# Exploring a nanobody's interface with a protein-tyrosine-phosphatase

The starting design is a nanobody that sits against a helix and neighbouring surfaces of its target, a protein-tyrosine-phosphatase from Actinomycetes. All structures and binding outcomes here are computed, not measured.

Target sequence: MECYPIPVPGPGRLGIMPRPRGGRRLDGELADLRAAGVDILVCLLPAAERRLLGLSGEPAAATRAGLEFRAFPIRDFGVPDRVEAAALVDALAAELADGRHVVIHCRGGIGRSSLVAGALLVRLGTPAERAWQLIGAARGHPVPETDAQRRWLATFPAGHDPGVMPA

Starting nanobody: QVQLQESGGGLVQSGGSLRLSCAASRNRFIRLFMGWYRQAPGNQRELVASITLRDYQEYVDSVKGRFTISRDIAENTVYLQMNSLNPEDTAVYYCKGFMFGGDDFDSYWGKGTQVTVSS

Modelled complex:
Amino acid sequence: MECYPIPVPGPGRLGIMPRPRGGRRLDGELADLRAAGVDILVCLLPAAERRLLGLSGEPAAATRAGLEFRAFPIRDFGVPDRVEAAALVDALAAELADGRHVVIHCRGGIGRSSLVAGALLVRLGTPAERAWQLIGAARGHPVPETDAQRRWLATFPAGHDPGVMPA
Amino acid sequence: QVQLQESGGGLVQSGGSLRLSCAASRNRFIRLFMGWYRQAPGNQRELVASITLRDYQEYVDSVKGRFTISRDIAENTVYLQMNSLNPEDTAVYYCKGFMFGGDDFDSYWGKGTQVTVSS
Repeated sequence: MECYPIPVPGPGRLGIMPRPRGGRRLDGELADLRAAGVDILVCLLPAAERRLLGLSGEPAAATRAGLEFRAFPIRDFGVPDRVEAAALVDALAAELADGRHVVIHCRGGIGRSSLVAGALLVRLGTPAERAWQLIGAARGHPVPETDAQRRWLATFPAGHDPGVMPA
Repeated sequence: QVQLQESGGGLVQSGGSLRLSCAASRNRFIRLFMGWYRQAPGNQRELVASITLRDYQEYVDSVKGRFTISRDIAENTVYLQMNSLNPEDTAVYYCKGFMFGGDDFDSYWGKGTQVTVSS
């Protein structure tokens, strides 16, 4: 399984990846993530999609591996609610500021994962089109997958720049 | 299970002020994202104001400069201070919270509190 690091400012690390293998391989896959230094695993799969992919046990397996698990379901090819996405990425930004290693997965680690990673980068001050370029380069694949995802990120509000004193 | 209870609504004259409160039942409130929404008759429920864990505040344009969202972590309470009210602010106001983590993503609505602004 391959995790794709996304450049972020500060002490934390951000990555995107395809889903872990399910079934009998799941515990080993998540143990490998923890051994690589991952602290937080964000799953963007709706519950029905997790069941189809053999990932119903992912939250329990993440806990057994010592990972913090966060569910944030987004339908395939979809976009999340803006208010909910802002809540998620501000929580993840706080984790990155504390030096934590955050990895985000969907099915293929391309569409929905790039959208949420992009939202996090925008919240941290990267313009949306630059965020797509950084993520696409890191993943080795064009992103986003849909025009709706591109438009959604273009209007996603940037965050405050913490620690910058006004002139 | 999180329960949300709004208070502070009522009837007020145009130009007046009200302060809405939303108390959360969970003792670990600091992990909740909180927002205020409103719904006038015949309309869809719309976001009014929200606040994140990083104190990022967002307001719908029609209330900017008049409304202020805030929270008291120790009391598990989120507030909406509403100043310079006008009749177009008349609606049922709902508190909404989100919980992250675990194997589900859940949101919770309060029961709503009526705000009526007379001419």

Numbering runs sequentially along each chain, without an antibody scheme. Nanobody residues F33, L53, F98 and F100 lie along the target helix spanning V83 to A94. In CDR2, T52 hydrogen-bonds to target D90, R54 forms a salt bridge with it, and Y56 rests against target R123, G159 and H160. In CDR3, D103 reaches target R50 and P59, while F105 meets target F72 and E84.

Each mutant changes the best nanobody so far, called the template, and is compared with it.

## 1. Y56N

Is the Y56N mutant predicted to improve on the template?

Prediction: Yes, it is an improvement. The smaller asparagine keeps tyrosine's contacts with target R123 and G159 and adds hydrogen bonds to target D90 and the backbone of H160. These bonds plausibly outweigh a contact lost elsewhere, between nanobody F100 and target F72. Y56N joins the template.

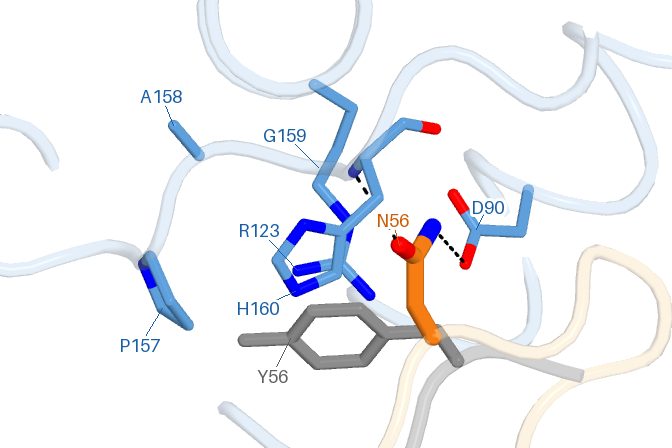
Y56N, with the old side chain gray, the new one orange, and target residues including D90, R123 and H160 blue. Only one of the repeated predictions is pictured each time, with dashes for its possible hydrogen bonds; some don't hold up in repeat predictions, and the text doesn't count them.

## 2. R54Y

Could R54Y weaken the interaction with the target?

Prediction: Yes, it likely weakens it greatly. In the template, R54 lies against target D90 and A93, whereas the mutant cannot be placed reliably. A rigid, neutral ring may suit this acidic spot less than a flexible, positive arginine. R54 stays.

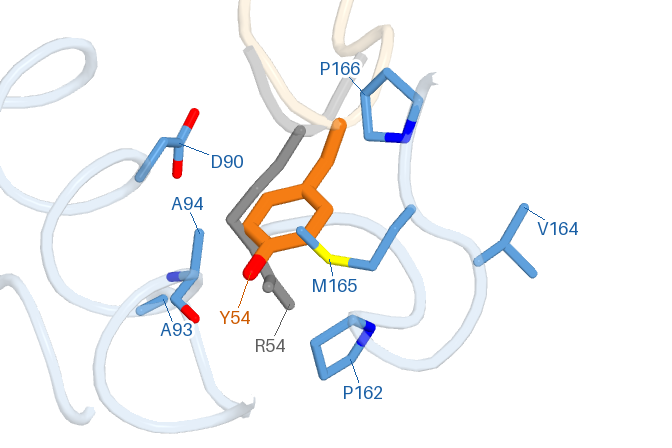
R54Y beside target D90, A93 and A94.

## 3. G101T and G102S

Might the mutant with G101T and G102S bind more poorly?

Prediction: No; it should bind far better. Nanobody G101 only grazes target F69, and threonine finds no lasting contact. Position 102 brushes target P59 and F69 before and after, while nanobody D103 stops resting on P59.

These contacts do not explain the gain. Replacing two flexible glycines may steady CDR3, but neither change can be credited alone. Both enter the template.

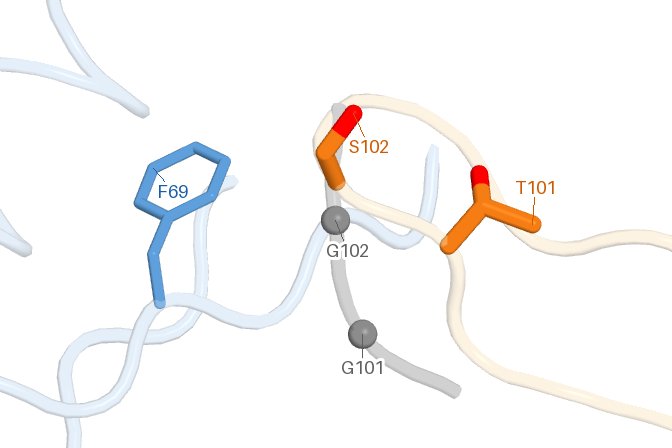
G101T and G102S with target F69.

## 4. R54K

Is R54K expected to be an improvement on the template?

Prediction: No, it is a large step backward. Lysine touches target D90 and A93 as arginine does, and nanobody L53 even gains a contact with target A94, so the contacts leave the loss unexplained. Since the charge is conserved, arginine's longer reach or flat guanidinium group may matter. The change is dropped.

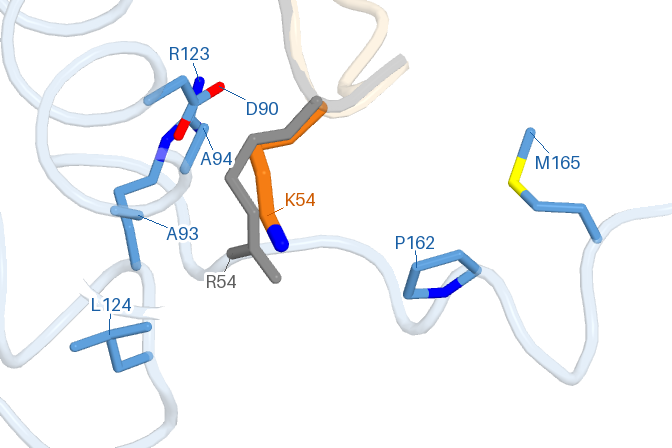
R54K near target D90, A93 and A94.

## 5. L32M and L53V

Could L32M with L53V weaken the interaction?

Prediction: Yes, it likely becomes much weaker. In the template, L32 skims target A87 and A91, and L53 sits on A91. The mutant has no dependable modelled position. Both replacements remain hydrophobic, which suggests that shape matters, though their effects cannot be separated. Both leucines stay.

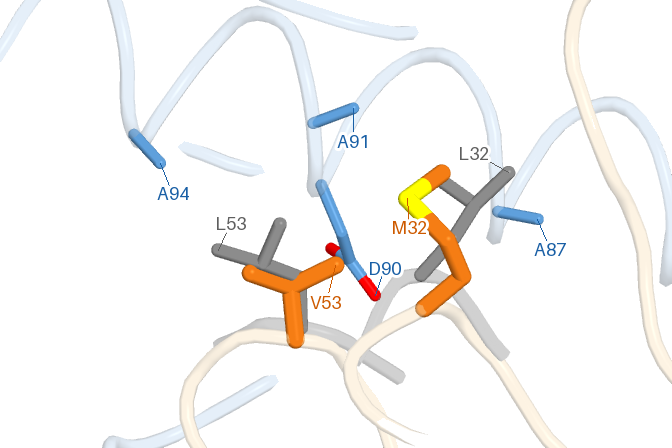
L32M and L53V with target A87, D90, A91 and A94.

## 6. L53H and R54L

Might L53H together with R54L give poorer binding?

Prediction: Yes, far poorer binding is expected. Histidine trades leucine's close fit against target A91 for glancing contact with A91 and A94. At nanobody position 54, leucine meets target D90 and A94 instead of D90 and A93. Looser packing and a greasy group beside an acid could both contribute. Neither change is kept.

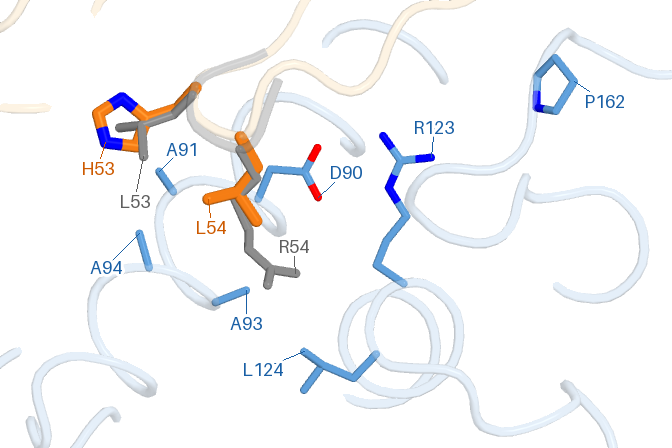
L53H and R54L beside target D90, A91, A93 and A94.

## 7. R54Q and E58L

Is the mutant carrying R54Q and E58L predicted to beat the template?

Prediction: No, it falls far behind. Nanobody R54 normally leans on target D90 and A93, while E58 lightly touches target R123 and P157. Each change removes a charge, but the mutant's placement is too uncertain to trace new contacts. The template stands.

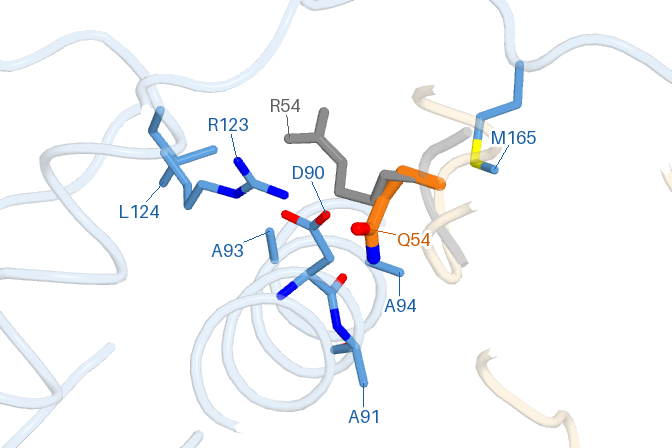
R54Q overlaid on the template's pose, near target D90, A93 and R123.

## 8. R54Q

Could R54Q on its own weaken the interaction?

Prediction: Yes, it likely weakens it severely. Arginine's fit against target D90 and A93 gives way to an uncertain arrangement. R54Q is thus enough for a large predicted loss without E58L, suggesting that a shorter, neutral amide cannot stand in for arginine. R54 is retained.

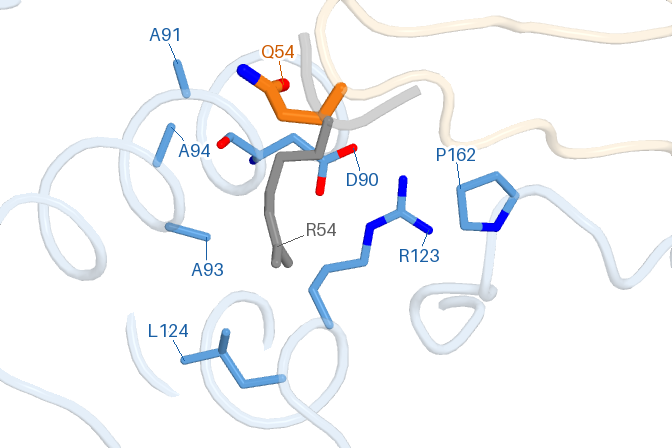
R54Q with target D90, A93 and P162.

## 9. L53M and F100L

Might the L53M and F100L mutant bind less well?

Prediction: Yes, much weaker binding is expected. Methionine keeps leucine's contact with target A91 and adds A94. In CDR3, F100 presses against target R70 and L88, which the smaller leucine hardly reaches. Losing the broad ring is a plausible cause, although neither change is tested alone. Both are discarded.

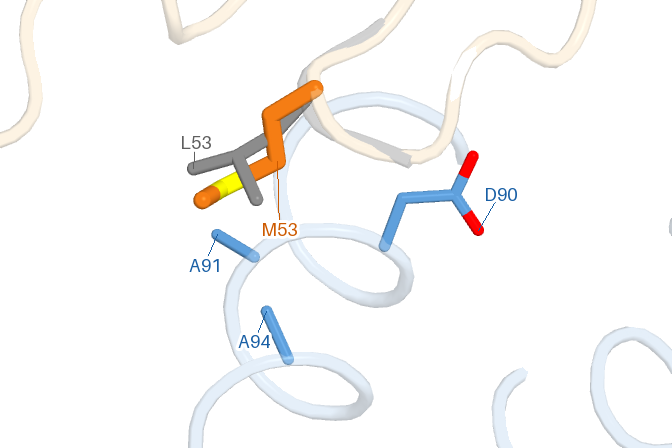
L53M beside target D90, A91 and A94.

## 10. L32A

Does the prediction favor L32A over the template?

Prediction: No, it is a major setback. Nanobody L32 makes only faint contact with target A87 and A91, yet the alanine mutant finds no convincing position. So little contact hardly explains the loss; leucine may instead support the nanobody's own loops. L32 remains.

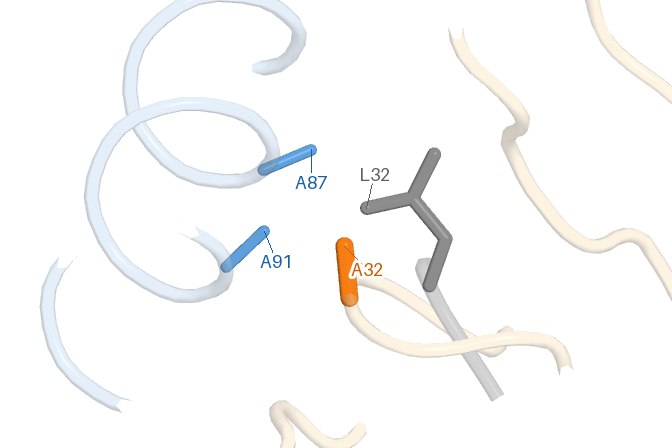
L32A with target A87 and A91.

## 11. N56H and D103R

Could N56H plus D103R loosen the nanobody's hold?

Prediction: Yes, it likely loosens it considerably. Nanobody N56 hydrogen-bonds to target D90 and H160, and D103 has a backbone hydrogen bond with target R50. The mutant cannot be positioned with confidence. Histidine may fit asparagine's site poorly, or the new arginine may repel R50. Neither is carried forward.

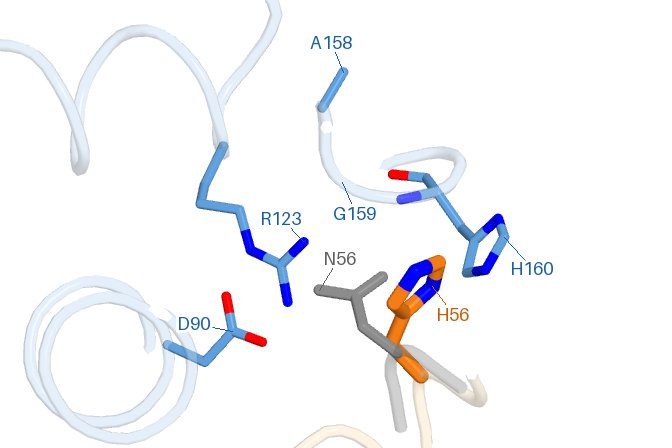
N56H overlaid on the template's pose, among target D90, R123, G159 and H160.

## 12. L53T and D55L

Might L53T with D55L bind the target more poorly?

Prediction: Yes, binding should be far poorer. Threonine only brushes target D90 and A91, where leucine sits firmly on A91. Nanobody position 55 loses its light touch on target H160, and nanobody D103 loses its bond to target R50. Thinner contact in both CDR2 and CDR3 may be responsible. The template is unchanged.

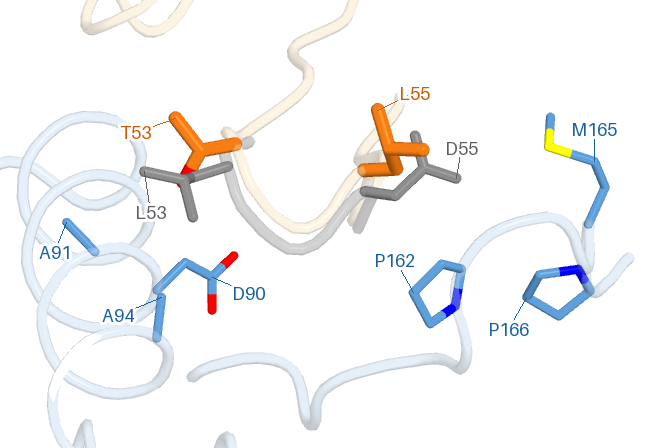
L53T and D55L near target D90, A91 and P162.

## 13. T52K

Is T52K predicted to improve the design?

Prediction: No, it is much worse. Nanobody T52 nestles against target A86 and D90 and hydrogen-bonds to the latter. With lysine, no trustworthy pose emerges. Its charge complements D90, but its long chain probably lacks room. T52 stays.

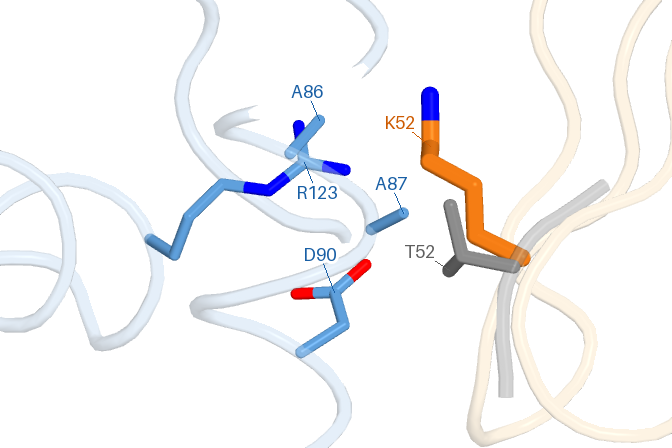
T52K overlaid on the template's pose, with target A86, A87, D90 and R123.

## 14. T52K and L53F

Could combining T52K with L53F weaken the interaction?

Prediction: Yes, it likely weakens it sharply. The template's T52 and L53 cover target A86, D90 and A91, while the mutant's placement is unresolved. T52K already fares badly alone, so this shows only that L53F does not rescue it. Both changes are dropped.

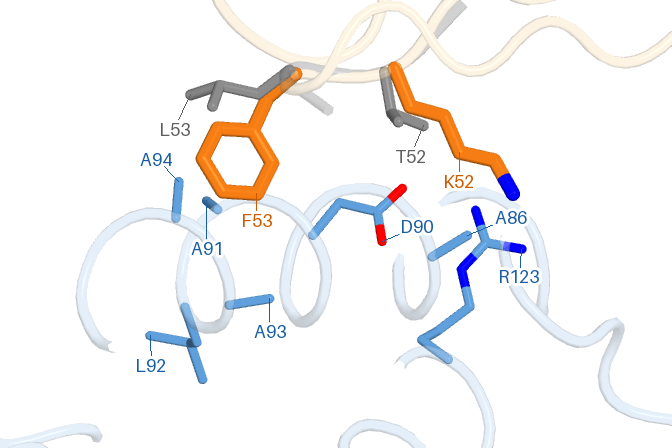
T52K and L53F overlaid on the template's pose, along target A86, D90, A91 and A94.

## 15. F105M

Might the F105M mutant bind more poorly?

Prediction: Yes, poorer binding is expected. Both side chains lie against target F72 and E84, so no lost partner explains the result. A flat ring may simply match the aromatic F72 better than flexible methionine does. Nanobody F105 is kept.

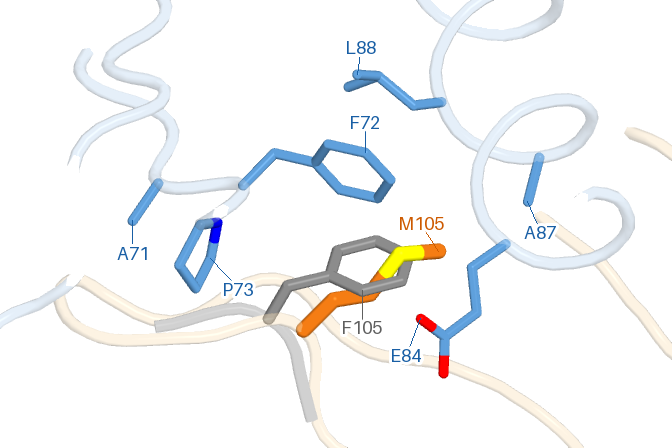
F105M among target F72, P73, E84 and L88.

## What the predictions favor

The best design carries Y56N, G101T and G102S and is predicted to bind far better than the start, with a confidently modelled interface.

Final nanobody: QVQLQESGGGLVQSGGSLRLSCAASRNRFIRLFMGWYRQAPGNQRELVASITLRDNQEYVDSVKGRFTISRDIAENTVYLQMNSLNPEDTAVYYCKGFMFTSDDFDSYWGKGTQVTVSS

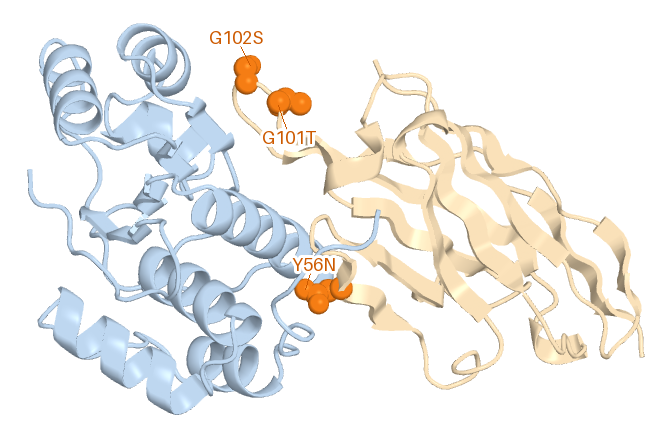
The final complex, with the target pale blue, the nanobody pale orange, and the side chains changed by Y56N, G101T and G102S as orange spheres.

Around target D90, the predictions favor compact hydrogen-bonding side chains at nanobody positions 52 and 56, namely threonine and asparagine. At position 54 they prefer arginine to tyrosine, glutamine and even lysine. Nanobody L53 supplies hydrophobic contact with target A91, though it is never changed alone.

Along the helix and beside it, the modelled interface rests on the nanobody's aromatic F33, F98, F100 and F105, with direct evidence for the ring only at 105. Nanobody D103 adds a backbone hydrogen bond with target R50. The predictions also favor nanobody L32 and the T101 and S102 pair, despite their scant contact. They argue against shrinking L32 to alanine, replacing R54, or placing a long lysine at position 52.